Designing a minibinder for a bacterial ABM domain-containing protein

How can a small helical protein grip a surface that mixes oily side chains, charged groups and exposed backbone? It has to cover the nonpolar parts while compensating the polar groups for the water they lose. That is the problem posed by this site on a bacterial ABM domain-containing protein. Every structure and binding outcome described here is computed rather than measured.

Target sequence: MTKFALYVPLEAKPGKEKDVAAFLKSALPLVDAEPGTISWFAIQEGPSSFAIFDTFNDEAGRDAHLNGKVAAALMEKVKTGDLFAKAPQIMKLEIIASKLPK

Starting binder, 76 residues: MKEFEELLKKLDAGEAILKMISFVEELGEKGEYTVKERIKLVKRLVKKFKKEFEDEQERDNFVFWAKYYIKLLEKQ

Predicted starting complex, target first:
Amino acid sequence: MTKFALYVPLEAKPGKEKDVAAFLKSALPLVDAEPGTISWFAIQEGPSSFAIFDTFNDEAGRDAHLNGKVAAALMEKVKTGDLFAKAPQIMKLEIIASKLPK
Amino acid sequence: MKEFEELLKKLDAGEAILKMISFVEELGEKGEYTVKERIKLVKRLVKKFKKEFEDEQERDNFVFWAKYYIKLLEKQ
């Protein structure tokens, strides 16, 4: 039963939009290695606006993801200051209704 | 240091983290601070500046990213 989520809006620096998209795509193998991450979506909301939305069955899975390799890779990009205008905002959410594939 | 700390007070958490990282990285590049000294500085700044954010989400995000930065420094 999926009960927990993260929403992580990301704003690309001017001229870095394709690089952010590529970075997000490159994170898929890291996510695939996470048994507690039930779904994970990299989303483009506008020309320079992106987001990650992901879901978990429990807080332990969400905490493992936040302490995992995706977050570490994201921190590396924050450290260089190359892709993002500021550190991504991480929103912890509870899912109050869902429809998932069988 | 005081001028840097006053700048941080004017920023949201995402901006403050980037500025803090840039500042601490510069100290390392100049050879003024060892890795251990930079970790200690980051920890001190986190303790000082988490109280400056009235919003719980901003405080949590500031602490979260600072802890990850410390993990990166510890690997050096």
């Amino acid at each position: 039963m999926t009960k927990f989520a993260l929403y992580v809006p990301l704003e690309a620096k001017p001229g870095k939009e394709k690089d952010v998209a590529a970075f997000l795509k490159s994170a898929l193998p890291l996510v695939d290695a996470e048994p507690g991450t039930i779904s994970w979506f990299a989303i483009q909301e506008g020309p320079s606006s992106f987001a990650i939305f992901d879901t978990f069955n429990d807080e332990a899975g969400r905490d493992a993801h936040l302490n995992g390799k995706v977050a570490a890779a994201l921190m590396e990009k924050v450290k260089t200051g190359d892709l993002f205008a500021k550190a991504p905002q991480i929103m912890k959410l509870e899912i109050i209704a869902s429809k998932l594939p069988k | 240091m005081k001028e840097f700390e006053e700048l941080l007070k004017k920023l949201d958490a995402g901006e403050a983290i980037l500025k803090m990282i840039s500042f601490v990285e510069e100290l390392g590049e100049k050879g003024e601070y060892t890795v251990k000294e930079r970790i200690k500085l980051v920890k001190r700044l986190v303790k000082k500046f988490k109280k400056e954010f009235e919003d719980e989400q901003e405080r949590d995000n500031f602490v979260f990213w600072a802890k990850y930065y410390i993990k990166l420094l510890e690997k050096q």

All changes are made in the binder. Each variant is compared with the parent sequence, meaning the best design up to that point.

Which way does affinity move with Ile17→Phe/Ile21→Arg? In the binder's second helix, Ile17 rests against target Ala87, and Ile21 against target Met75 and Lys79.

Prediction: Downward. No reliable pose emerges, and the parent sequence stays. Arginine may be repelled by target Lys79, or phenylalanine may crowd the target loop, but their effects cannot be separated.

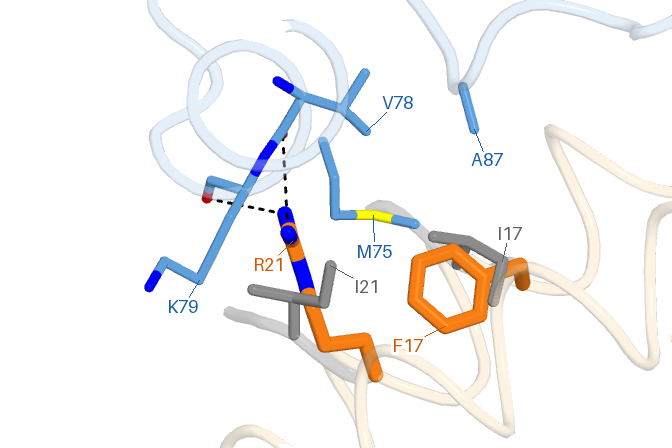
Ile17→Phe/Ile21→Arg beside target Met75, Val78, Lys79 and Ala87, with old side chains gray, new ones orange and target residues blue. The close-ups each come from a single predicted structure, whose polar contacts are dashed; the discussion ignores those that don't recur across predictions.

Is binding increased, decreased or unchanged by Asn61→Glu/Tyr69→Phe? In the binder's fourth helix, Asn61 touches target Gln89 and Ile90, hydrogen-bonding to the latter's backbone. Binder Tyr69 meets target Met75 and Lys79.

Prediction: Decreased. The binder's placement becomes uncertain, and neither change is kept. Glutamate lacks asparagine's hydrogen-bond donor and phenylalanine lacks tyrosine's hydroxyl, so either loss could matter.

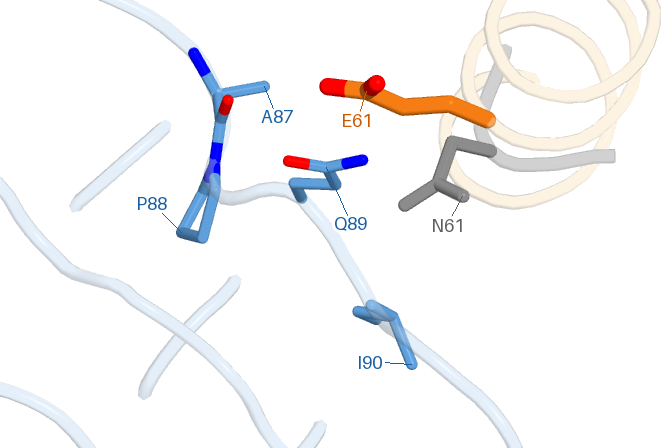
Asn61→Glu with target Ala87, Pro88, Gln89 and Ile90.

Is complex formation favoured or disfavoured by Glu15→Lys/Gln57→Asn? Binder Glu15, in the second helix, lies against target Lys86, while Gln57, in the fourth, touches target Met91.

Prediction: Favoured. Both changes enter the parent sequence. Binder Lys15 only grazes target Ala85 and Lys86, whereas Asn57 hydrogen-bonds to target Gln89 and the backbone of target Ile90. The shorter amide may fit these polar partners better, though it is not tested alone.

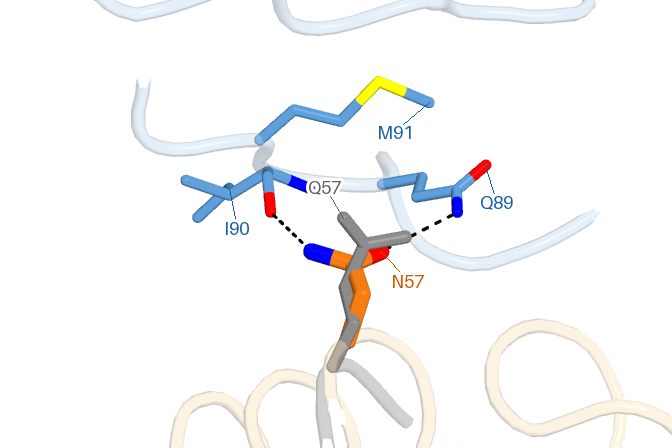
Gln57→Asn with target Gln89, Ile90 and Met91.

In which direction does Lys15→Asp/Glu25→His/Tyr69→Gln shift affinity? Binder Lys15 brushes target Ala85 and Lys86, second-helix Glu25 forms a salt bridge with target Lys79, and Tyr69 covers target Met75 and Lys79.

Prediction: Sharply downward. The variant has no dependable pose and is dropped. Removing a negative charge and an aromatic ring from around target Lys79 is a plausible cause.

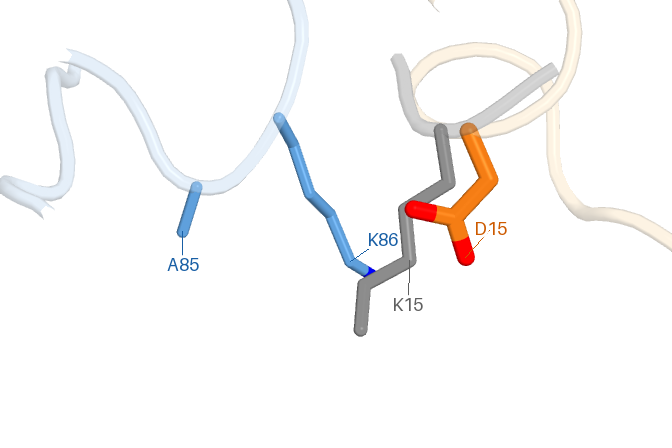
Lys15→Asp with target Ala85 and Lys86.

Does Asp12→Tyr/Phe64→Tyr/Tyr69→Met leave binding increased, decreased or unchanged? Asp12, in a binder loop, makes a salt bridge with target Lys86. On the binder's fourth helix, Phe64 contacts target Leu66 and Ile90, and Tyr69 contacts target Met75 and Lys79.

Prediction: Greatly decreased. The complex cannot be modelled with confidence, and the parent sequence stands. The cost could come from losing the charge pair or from pushing a hydroxyl into a nonpolar patch.

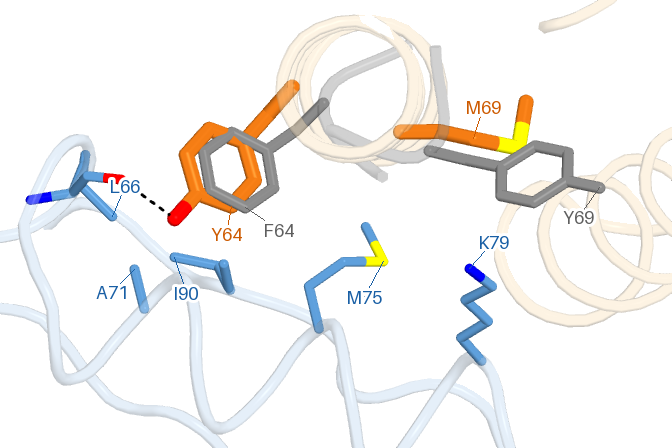
Phe64→Tyr/Tyr69→Met with target Leu66, Ala71, Met75, Lys79 and Ile90.

Does Gly14→Asn/Tyr68→Gln favour or disfavour the complex? Binder Gly14, in the second helix, shares a backbone-to-backbone hydrogen bond with target Ala87. Binder Tyr68, in the fourth, bonds to the backbone of target Gly68 and lies across target Ala71, Ala72 and Met75.

Prediction: Strongly favoured. Both changes are carried forward. Binder Asn14 keeps the backbone bond, nestles against target Lys86, Ala87 and Gln89, and adds hydrogen bonds to the target backbone at Ala87 and Pro88. Binder Gln68 touches only target Met75, and Lys15 settles against target Lys86. The amide at 14 plausibly helps by satisfying exposed loop backbone, but the gain belongs to the pair.

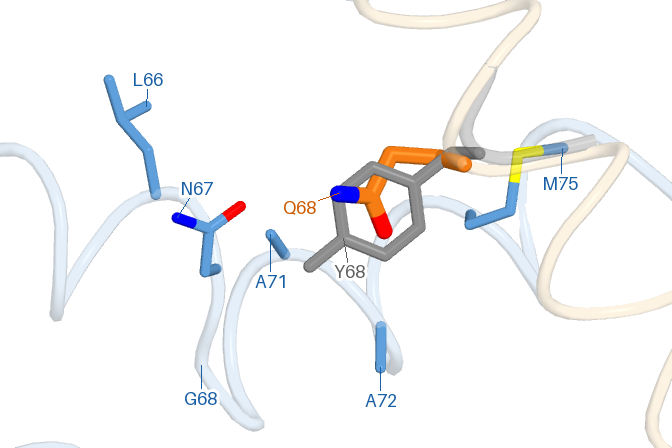
Tyr68→Gln with target Leu66, Asn67, Gly68, Ala71, Ala72 and Met75.

Where does affinity go with Asp12→Trp/Leu72→Phe? Binder Asp12 now only skims target Lys86, and fourth-helix Leu72 sits against target Met75, Glu76 and Lys79.

Prediction: Steeply downward. No trustworthy arrangement is found, and the changes are discarded. Either ring may be too bulky, and tryptophan also removes a charge complementary to target Lys86.

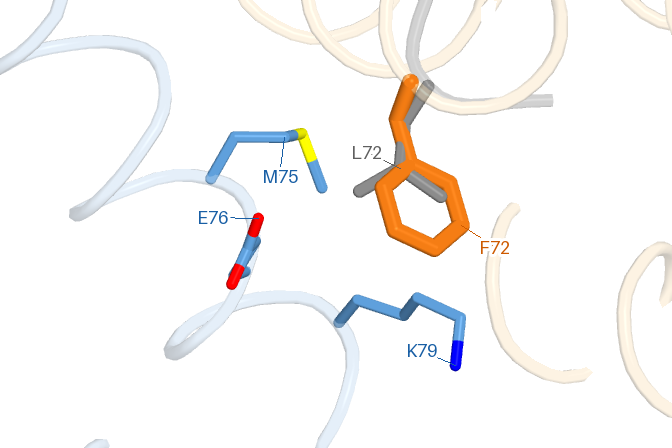
Leu72→Phe with target Met75, Glu76 and Lys79.

Is binding increased, decreased or unchanged with Asn14→Glu/Asn61→Tyr? Both binder amides hydrogen-bond to target backbone, Asn14 at target Ala87 and Pro88, and Asn61 at target Ile90.

Prediction: Essentially unchanged, so the parent sequence stays. Binder Glu14 forms a salt bridge with target Lys86 and a hydrogen bond with target Gln89. Binder Tyr61 touches target Ala87 and Gln89, bonding to the former's backbone. These gains may offset the lost amide bonds and reduced packing by binder Lys15, Ile17 and Leu18.

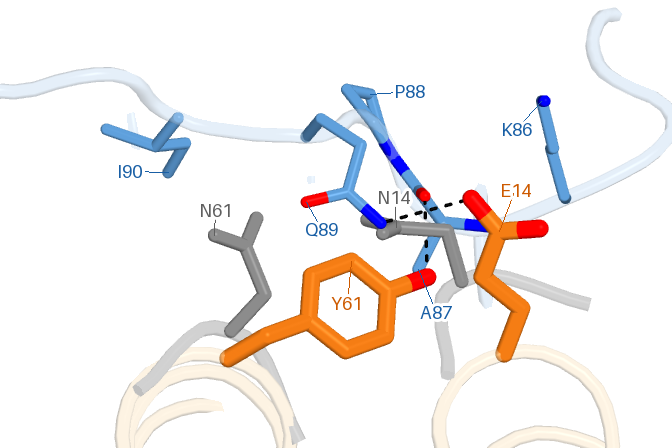
Asn14→Glu/Asn61→Tyr with target Lys86, Ala87, Pro88, Gln89 and Ile90.

Is association favoured or disfavoured by Lys10→Gly/Lys36→Glu/Ala66→Gly? These residues sit in a binder loop, the third helix and the fourth helix respectively, and none has a lasting target contact.

Prediction: Favoured. All three changes join the parent sequence. The new residues make no steady contact either, and binder Leu18 loses touch with target Val78. The contacts do not explain this gain.

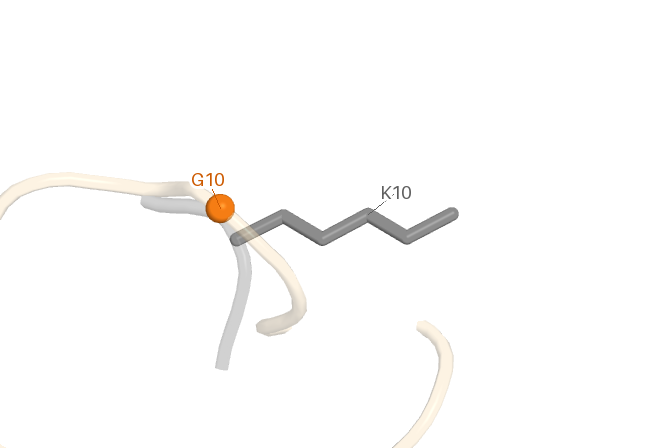
Lys10→Gly, with no target residue near enough to draw.

Which way does Ser22→Val/Glu56→Ser move affinity? Neither binder Ser22, in the second helix, nor Glu56, in the fourth, consistently reaches the target.

Prediction: Nowhere; it stays about level, and the changes are not kept. Binder Val22 lightly brushes target Val78, Lys79 and Gly81. The binder's second helix gains contacts, including a salt bridge from Glu25 to target Lys79, while binder Asn61 and Trp65 lose some packing, perhaps cancelling the benefit.

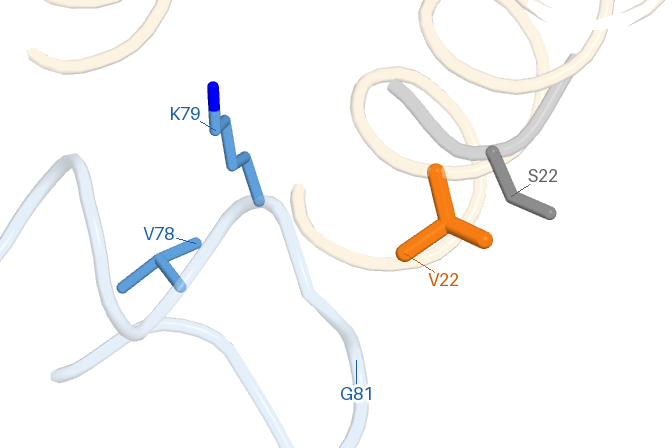
Ser22→Val with target Val78, Lys79 and Gly81.

Does binding increase, decrease or hold with Leu7→Lys/Arg44→Glu? These positions, in the binder's first and third helices, have no regular target partner.

Prediction: Roughly unchanged, and the parent sequence remains. Both new residues stay off the interface. Binder Asp12 loses its salt bridge with target Lys86, suggesting that this pairing is not essential by itself.

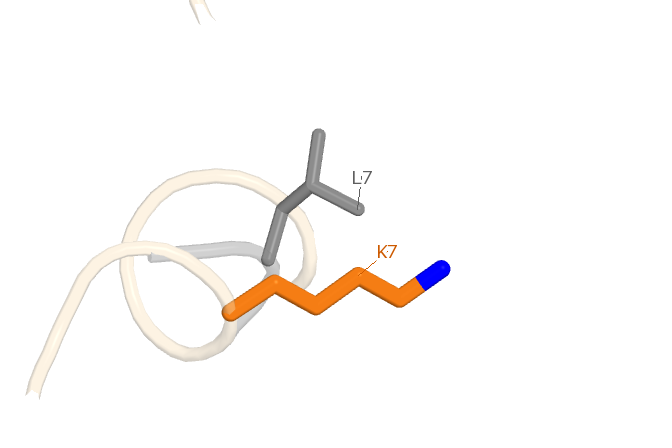
Leu7→Lys, with no target residue within drawing range.

Is the complex favoured or disfavoured by Phe4→Ile/Glu29→Lys? Binder Phe4, in the first helix, and Glu29, in the second, lack persistent target contacts.

Prediction: Neither; formation is little affected, and the variant is set aside. Binder Tyr69 picks up contact with target Lys79, but the new residues do not engage the target, which may be why little happens.

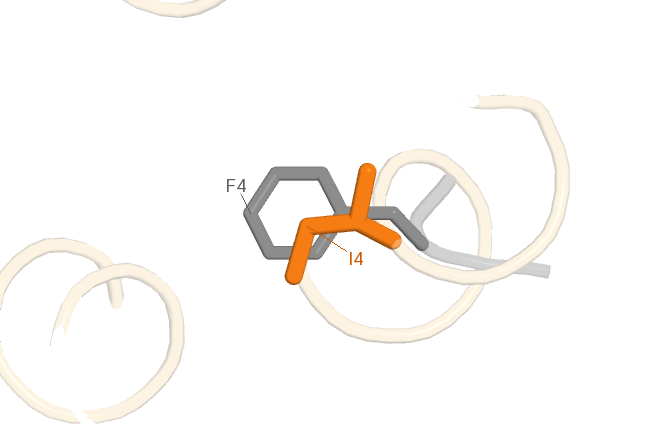
Phe4→Ile, with no target residue close enough to show.

In which direction does affinity move with Glu25→Tyr/Phe64→Asp? Binder Glu25 leans on target Lys79, and Phe64 covers target Leu66 and Ile90.

Prediction: Far downward. The variant yields no credible pose and is dropped. Aspartate probably suits the oily patch poorly, since burying a charge is costly, although losing the acid beside target Lys79 may also contribute.

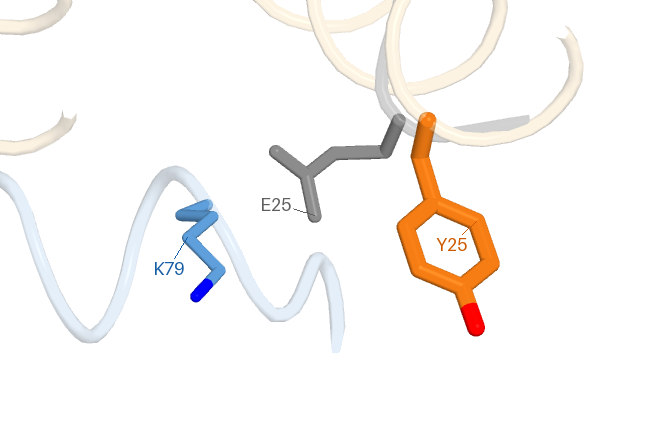
Glu25→Tyr near target Lys79, with the variant laid onto the parent sequence's pose.

Is binding increased, decreased or unchanged by Asn14→Trp/Trp65→Ser? Binder Asn14 bonds to the target loop backbone. Binder Trp65, in the fourth helix, contacts target Leu74, Met75, Val78, Ala87, Pro88 and Ile90, and hydrogen-bonds to the backbone of that proline.

Prediction: Greatly decreased. The binder cannot be placed reliably, and the parent sequence stands. Serine probably leaves a hydrophobic hollow unfilled, while tryptophan at 14 may crowd the loop.

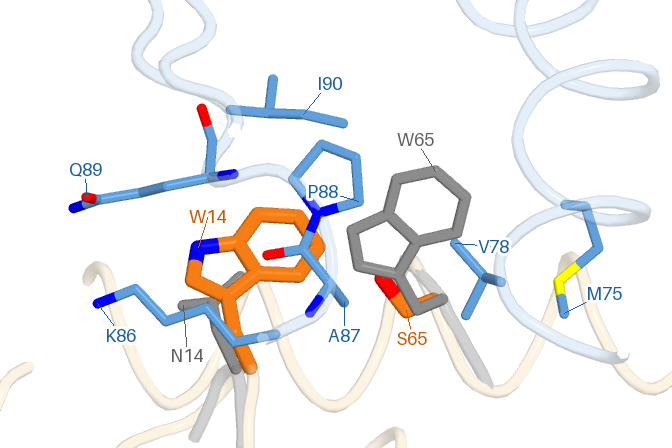
Asn14→Trp/Trp65→Ser laid onto the parent sequence's pose, with target Met75, Val78 and Lys86 through Ile90.

Does Tyr69→Met/Leu72→Asp favour or disfavour complex formation? Binder Tyr69 touches target Met75, and Leu72 meets target Met75, Glu76 and Lys79.

Prediction: Neither to any clear degree, so the changes are not adopted. Binder Met69 still touches target Met75. Binder Asp72 forms a salt bridge with target Lys79 but sits near the like charge of target Glu76, so attraction and repulsion may balance. Binder Asn14 and Trp65 lose some packing.

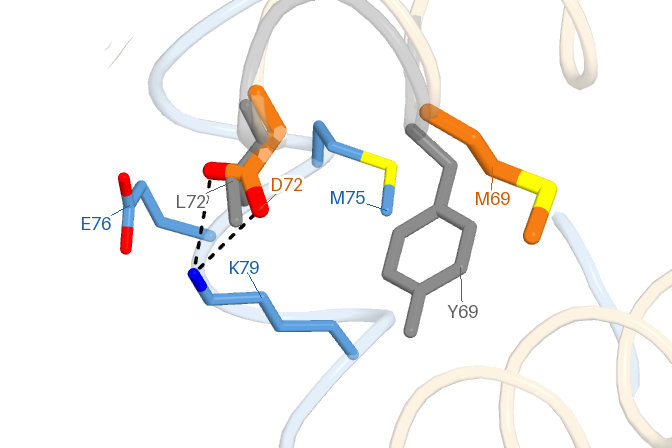
Tyr69→Met/Leu72→Asp with target Met75, Glu76 and Lys79.

Where does Leu18→Trp/Asn57→Met take affinity? Binder Leu18, in the second helix, rests on target Lys86. Binder Asn57 hydrogen-bonds to target Gln89 and the backbone of target Ile90.

Prediction: Sharply downward, and neither change is kept. Binder Trp18 spreads over target Val78, Gly81, Ala85 and Lys86, and Met57 touches target Met91. However, the hydrogen bonds from position 57 vanish, and binder Asn61 slips off target Gln89. The added nonpolar contact apparently cannot replace that polar fit.

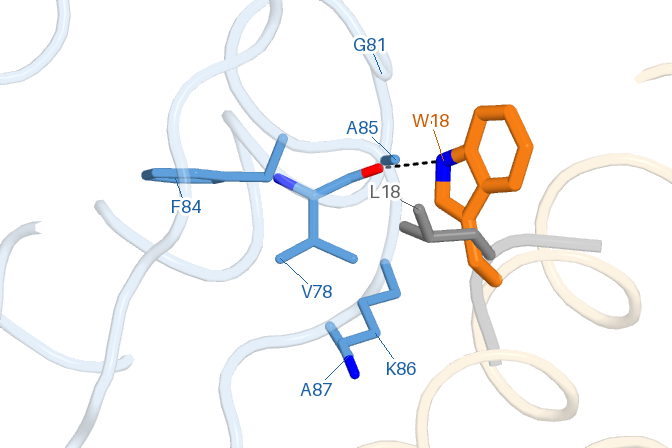
Leu18→Trp with target Val78, Gly81, Phe84, Ala85, Lys86 and Ala87.

Which design is best overall? It carries Lys10→Gly/Gly14→Asn/Glu15→Lys/Lys36→Glu/Gln57→Asn/Ala66→Gly/Tyr68→Gln. It is predicted to bind far better than the starting binder, with a confidently modelled interface.

Final binder: MKEFEELLKGLDANKAILKMISFVEELGEKGEYTVEERIKLVKRLVKKFKKEFEDENERDNFVFWGKQYIKLLEKQ

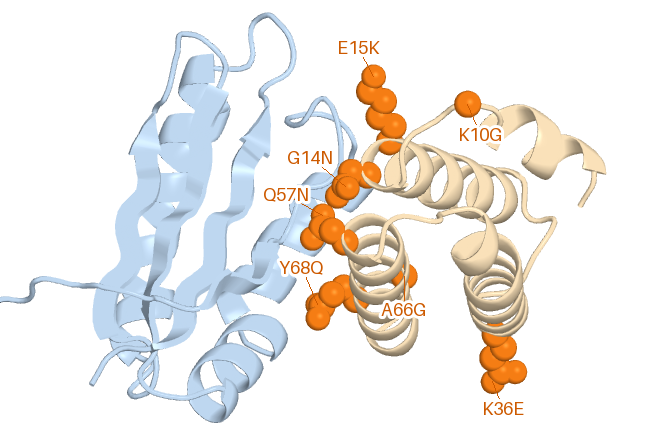
The final complex, with the target pale blue, the binder pale orange and side chains that differ from the start as orange spheres.

What does this target want from a binder? The predictions favour short amides along the exposed target backbone from Ala87 to Ile90, supplied by binder Asn14, Asn57 and Asn61. Glutamate at 14 paired with tyrosine at 61 does about as well. They also favour a hydrophobic centre, with binder Trp65 between the target's helix and loop and binder Phe64 on target Leu66 and Ile90, flanked by the binder's aliphatic Ile17, Leu18 and Ile21.

At the edges, the favoured design keeps binder Asp12 and Glu25 near target Lys86 and Lys79 respectively, along with binder Lys15 and Gln68. Methionine at 69 and aspartate at 72 are tolerated together, and changes away from the interface can help without an evident reason.

The predictions argue against shrinking binder Trp65, adding polarity at 64, removing the amide at 57, placing arginine at 21, or introducing rings at 12, 17, 18, 25 or 72. Each of these cautions is an inference, because every variant changes more than one position.